Q: The target is large ribosomal subunit protein eL20 from Methanothermobacter thermautotrophicus: MKMKTKIFRVKGKFLMGDKLQPFTKELNAIREEEIYERLYSEFGSKHRVPRSKVKIEEIEEISPEEVQDPVVKALVQR

The starting design is a 90-residue minibinder: HNNDLGPNALITVRIFVRLKTGLLLRARARMPRSDWERIRRLARRSKARALRIVEELLRERGFDVELDAERYSLDVYREGGEWRIRVREN

Folding the sequences together gives this model.
């Protein structure tokens, strides 16, 4: 049985230098594991922040109507 | 304000899980009202079995969690017209 892609809103913090920065990200994903892989990879490549300095604090399933990120919104509406 | 729903009426249940790591998970499950009431009764008589059902609900929504009864408690309740399941460490 194949699980369907869902939309998740993820909140947390990452340490940049000595400053703790909050983040909110929205993504399409099937499973929680996929969320971790994509977020840690993004922080590593875009912010040069290792996994040990990223803390994921909240994962929420949201509906397409609740999506705020314009890229994600465009994907789920087409 | 409040609708009298039959036991077969589909409801949306908000599931809130705070893990011992501090992570908060929020999911939504659709089920017949009678299923929610069964979970509520089960939570009082066999917490372990109720938590296994919550694990399966969460897995269906993409969350892989272990909610053993020695580490977690659950509340199944209505609040402000919402149907809720809340799991937290204890």
């Amino acid at each position: 049985m194949k699980m369907k892609t869902k939309i998740f809103r993820v909140k947390g913090k990452f340490l940049m230098g000595d400053k703790l920065q909050p983040f909110t990200k929205e993504l399409n994903a099937i499973r929680e594991e996929e969320i971790y892989e994509r977020l840690y990879s993004e922080f590593g490549s875009k912010h040069r922040v290792p996994r040990s300095k990223v803390k994921i604090e909240e994962i929420e399933e949201i509906s397409p109507e609740e999506v705020q990120d314009p890229v994600v919104k465009a994907l789920v509406q087409r | 304000h409040n609708n009298d729903l039959g036991p077969n009426a589909l409801i949306t249940v908000r599931i809130f899980v705070r893990l011992k790591t501090g992570l908060l998970l929020r999911a939504r499950a659709r089920m017949p009202r009678s299923d929610w009431e069964r979970i509520r009764r089960l939570a009082r008589r066999s917490k372990a079995r109720a938590l296994r059902i919550v694990e399966e609900l969460l897995r269906e929504r993409g969350f892989d969690v272990e909610l053993d009864a020695e580490r977690y408690s659950l509340d199944v309740y209505r609040e402000g017209g919402e149907w809720r399941i809340r799991v937290r460490e204890n």

Where do they meet?

A: The binder's second strand pairs with the target's acidic strand around E57 to E61, through backbone hydrogen bonds from binder L24 and R26. Nearby, binder F63 rests against target F8, E32 and I59. The structures are modeled, so every effect on binding is a prediction, not a measurement.

Q: What does G6E/W36F do to the binder?

A: Neither G6, in a loop, nor W36, in the first helix, steadily touches the target. The mutant is about level by the score, so the starting design remains the template, the design being edited. The new residues make no steady contact either.

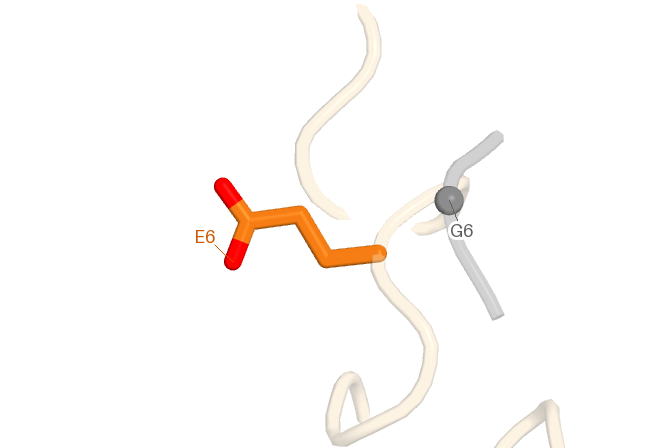
Binder G6E, with no target residue close enough to draw; close-ups show old side chains in gray, new ones in orange and target residues in blue. Dashes in these pictures mark polar contacts in a single prediction; some don't hold up in repeat predictions, and the text doesn't count them.

Q: What about D4E/R61N?

A: Loop residue D4 has no steady contact, while R61, in the second helix, forms a salt bridge with target E61. The mutant is predicted to bind far more weakly. N61 only grazes target K6, F8 and E61, and binder D64 now lies near the like-charged target E33. Losing the bridge is the likely cause, though R61N isn't isolated.

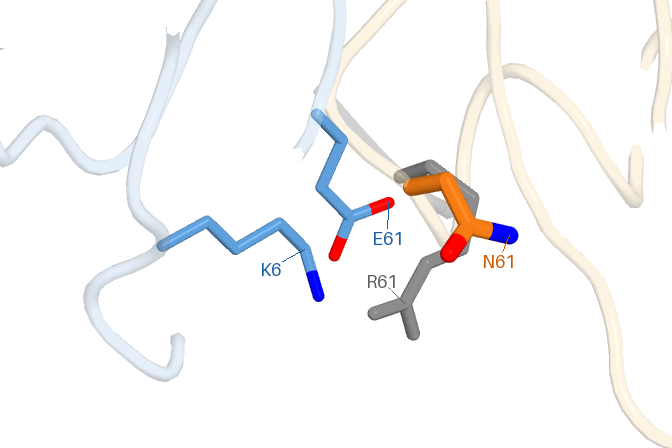
Binder R61N with target K6 and E61.

Q: And L23I/R26H/E60L?

A: Binder L23 lies against target I56, E57 and E58; R26 pairs with that strand and bridges to E58; the binder's helical E60 brushes target M3 and K6. This mutant is far inferior by the score. It has no reliable placement, so its contacts are unknown, but removing a positive charge beside an acidic strand plausibly hurts.

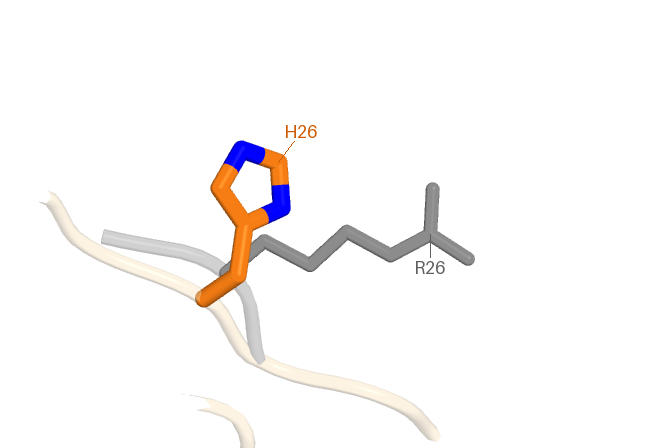
Binder R26H, with template and mutant superimposed and no target residue in drawing range.

Q: How does A27R/R61E fare?

A: Both positions face target E61: strand residue A27 skims it and R61 bridges to it. Predicted binding is far weaker, and the mutant finds no dependable position. A glutamate facing a glutamate probably repels, and the arginine at 27 may also crowd the site.

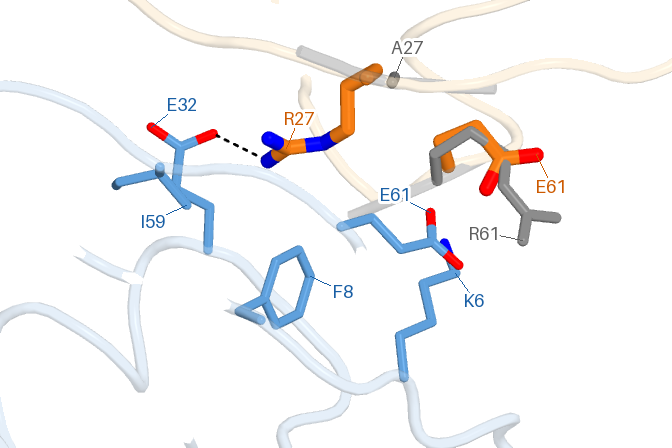
Binder A27R/R61E with target K6, F8, E32, I59 and E61.

Q: What happens with L23V/L25I?

A: These strand leucines cover target I56 to I59, with L25 against I59. The mutant is inferior by the score. V23 only brushes target I56 and E57, and I25 hardly reaches I59. Side chains that branch near the backbone seem to pack less well here as a pair, and a new bridge from binder R28 to target E60 doesn't make up the difference.

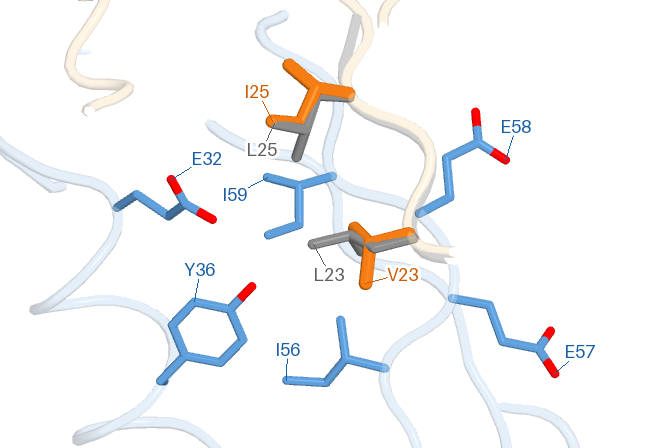
Binder L23V/L25I with target E32, Y36 and I56 to I59.

Q: And L23I/D64S?

A: L23 touches target I56 to E58, while loop residue D64 bridges to target R31 and makes a backbone hydrogen bond to E32. Predicted binding is about unchanged, and the template stays. I23 packs against target I56 and I59, so branching alone seems acceptable at 23. S64 keeps the hydrogen bond without the bridge, which suggests that bridge is dispensable.

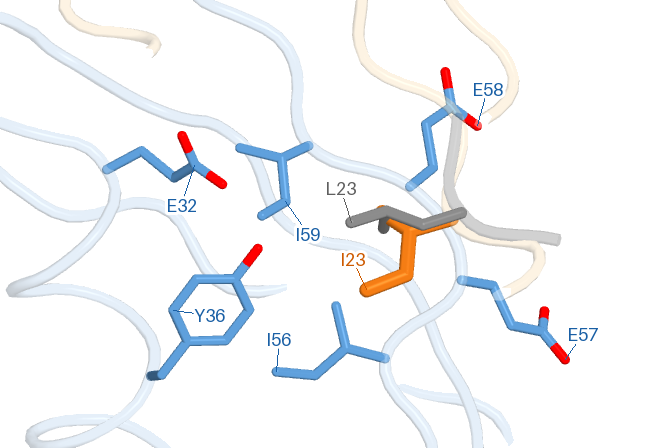
Binder L23I with target E32, Y36 and I56 to I59.

Q: What about A27S/A48S/E79K?

A: A27 skims target E61; A48 in the second helix and E79 in the third strand have no steady contact. The mutant is predicted to bind more tightly and becomes the template. S27 hydrogen-bonds to target E61, and binder R61 and F63 now pack against that glutamate too. The small hydroxyl probably explains the gain, since S48 and K79 stay off the interface, but the three changed together.

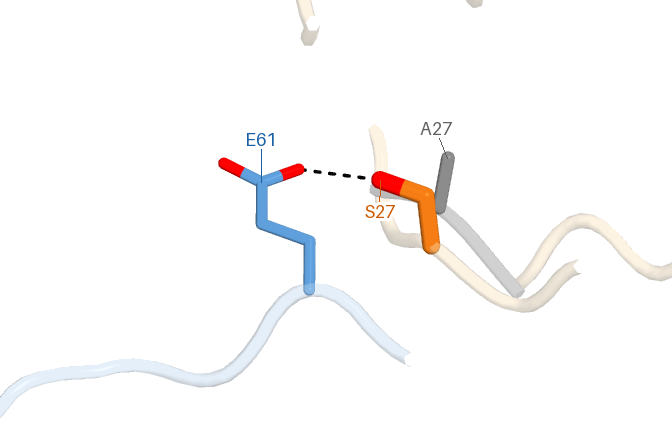
Binder A27S with target E61.

Q: How does I53M/R71K compare?

A: Neither helical I53 nor loop residue R71 steadily meets the target. The mutant is slightly superior by the score and is carried forward. The replacements make no steady contact either. Binder R61 gains packing against target K6, but the contacts offer no clear explanation.

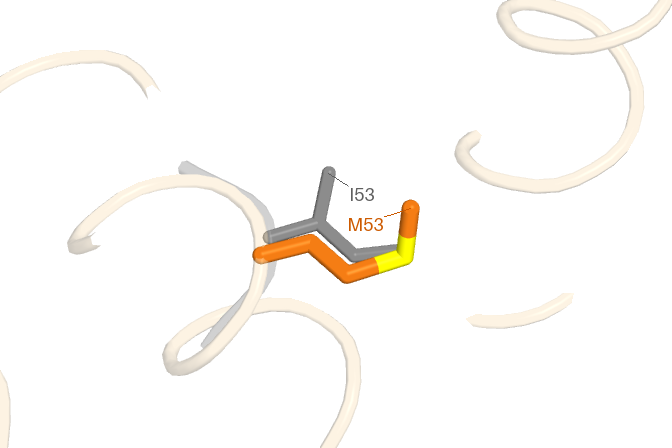
Binder I53M, with no target residue in drawing range.

Q: And V65R/D68P/R84I?

A: Loop residues V65 and D68 and fourth-strand R84 all lack steady contacts. The mutant is about even by the score and isn't kept. R65 forms a salt bridge with target E32 and a hydrogen bond to target Y36. However, binder D64 loses its bond to E32, and binder R61 sits near the like-charged target K6, so gains and costs may cancel.

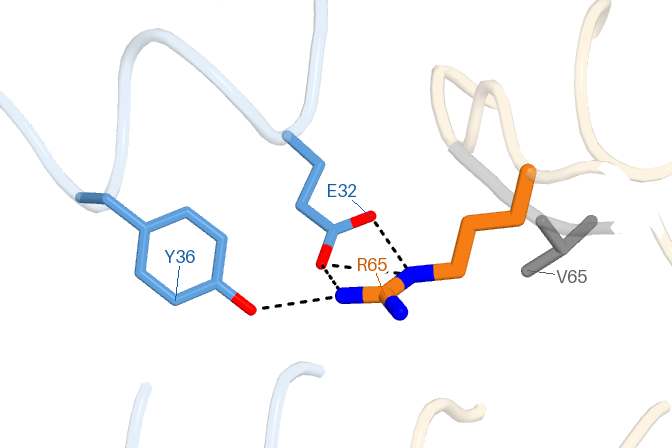
Binder V65R with target E32 and Y36.

Q: What does D68P/R84I do alone?

A: Again, neither original residue steadily touches the target. The mutant is predicted to bind more weakly. P68 and I84 gain no contacts, though binder R61 now lies near the positive target K4. The cause is unclear; proline might strain the loop. The comparison suggests that V65R offsets this pair's cost.

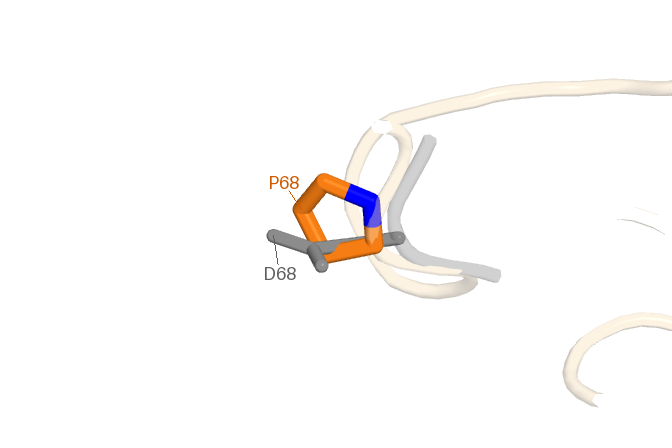
Binder D68P, with no target residue near enough to show.

Q: What about W36Y/V65R?

A: Binder W36 and V65 have no steady target partners. This mutant is slightly superior by the score and becomes the template. R65 again bridges to target E32 and hydrogen-bonds to target Y36, while the binder's own Y36 stays off the interface. The arginine is the likelier contributor, perhaps tempered by binder D64 again losing its bond to E32.

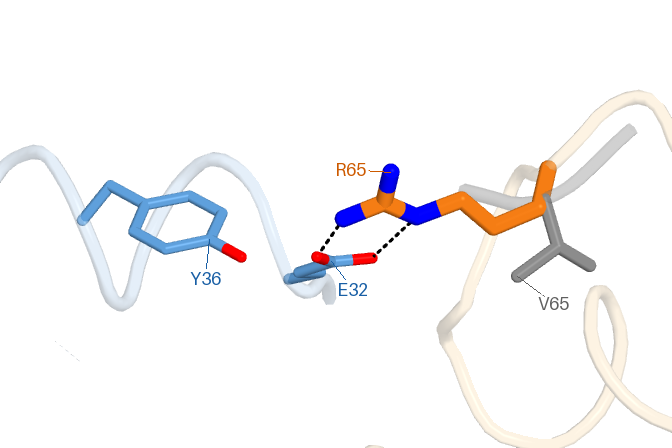
Binder V65R beside target E32 and Y36.

Q: How does L23K/G62W fare?

A: L23 rests on target I56 and E57, and loop residue G62 shares a backbone hydrogen bond with target E32. The mutant is predicted to bind far more weakly. K23 turns to target Y36. W62 keeps the backbone bond and presses against target residues including F8, I59 and E61, but binder F63 loses F8 and I59. The tryptophan apparently displaces useful packing, and the lysine may add to the damage.

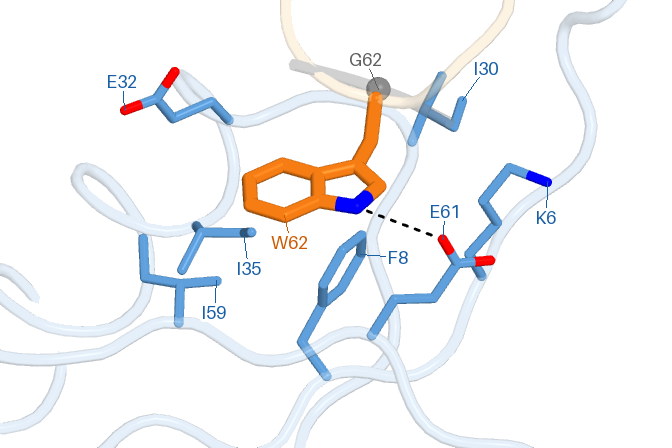
Binder G62W with target K6, F8, I30, E32, I35, I59 and E61.

Q: And R26W/R65Y?

A: In this template, R26 bridges to target E58 and E60, and R65 holds target E32 and Y36. The mutant is far inferior by the score, with no trustworthy placement. Neutral aromatic rings cannot replace those salt bridges, which is a plausible reason.

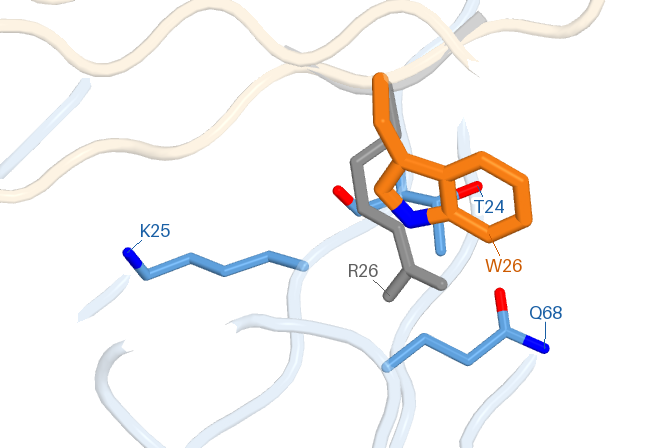
Binder R26W, with template and mutant superimposed, beside target T24, K25 and Q68.

Q: What happens with R26K/R28N/D64Y?

A: R26 bridges to target E58 and E60, R28 on the same strand bridges to target E66, and D64 grazes target E32. The mutant is inferior by the score. K26 preserves the bridges and backbone pairing, and Y64 leans on target R31, but N28 loses E66 and only skims target E61. That lost bridge is the likeliest cause, though no replacement is isolated.

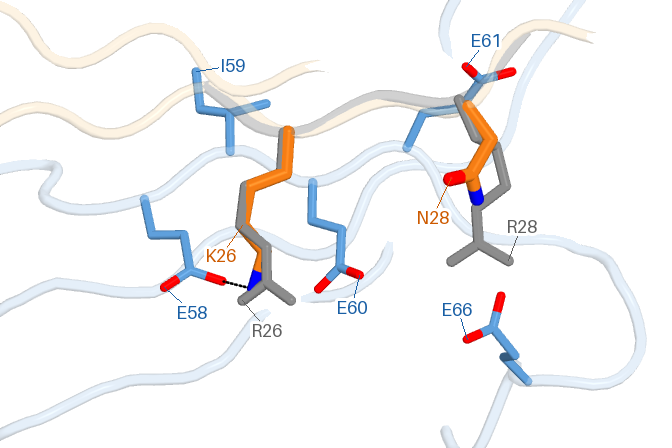
Binder R26K/R28N with target E58 to E61 and E66.

Q: What about S27A/R61N?

A: S27 hydrogen-bonds to target E61, and R61 bridges to it. Predicted binding is far weaker. A27 has no steady contact, and N61 merely brushes target K6, F8 and E61. Every mutant lacking R61 falls sharply, which suggests that this target glutamate needs its positive partner.

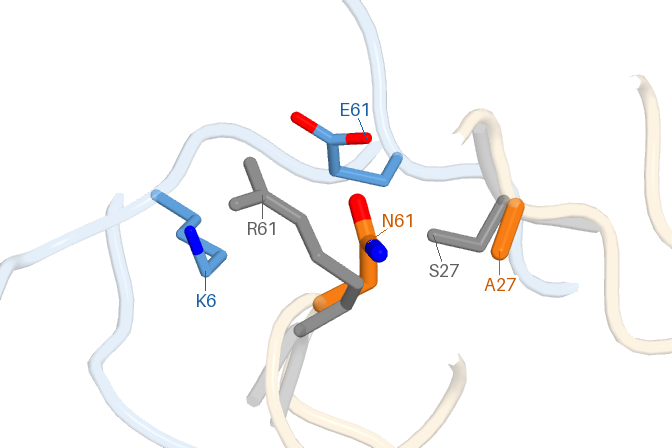
Binder S27A/R61N with target K6 and E61.

Q: And G22H/G62R?

A: Strand residue G22 lightly touches target E57, and G62 bonds to the backbone of target E32. The mutant is far inferior by the score and cannot be placed with confidence. As with tryptophan, position 62 may lack room for a large side chain, though H22 could also interfere.

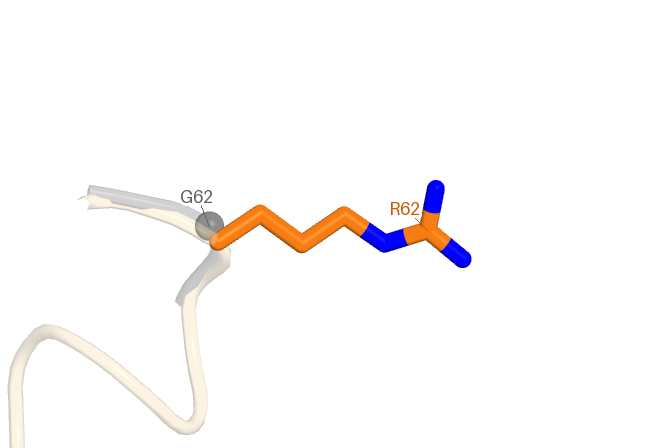
Binder G62R, with template and mutant superimposed and no target residue in drawing range.

Q: Which design is best overall?

A: The template carrying A27S/W36Y/A48S/I53M/V65R/R71K/E79K is far superior to the start by the score, and its interface is confidently predicted: HNNDLGPNALITVRIFVRLKTGLLLRSRARMPRSDYERIRRLARRSKSRALRMVEELLRERGFDRELDAEKYSLDVYRKGGEWRIRVREN

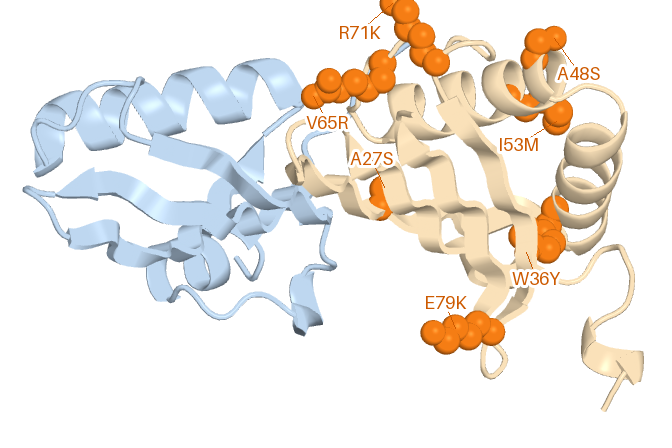
The final complex, with the target pale blue, the binder pale orange and side chains that differ from the start as orange spheres.

Q: What does this target want from a binder?

A: The predictions favor a strand paired with the target's through binder positions 24 and 26, surrounded by positive side chains facing target glutamates. That means arginine, or perhaps lysine, at 26 for E58 and E60, and arginines at 28 for E66, at 61 for E61 and, more modestly, at 65 for E32. Serine at 27 gives target E61 another partner.

They also favor hydrophobic packing from binder L23, L25 and F63, with isoleucine apparently tolerated at 23, and glycine at 62. They disfavor removing the positive charges at 26, 28 or 61, adding bulk at 62, and the pairs L23V/L25I and D68P/R84I. Most of these preferences are inferred from replacements made together.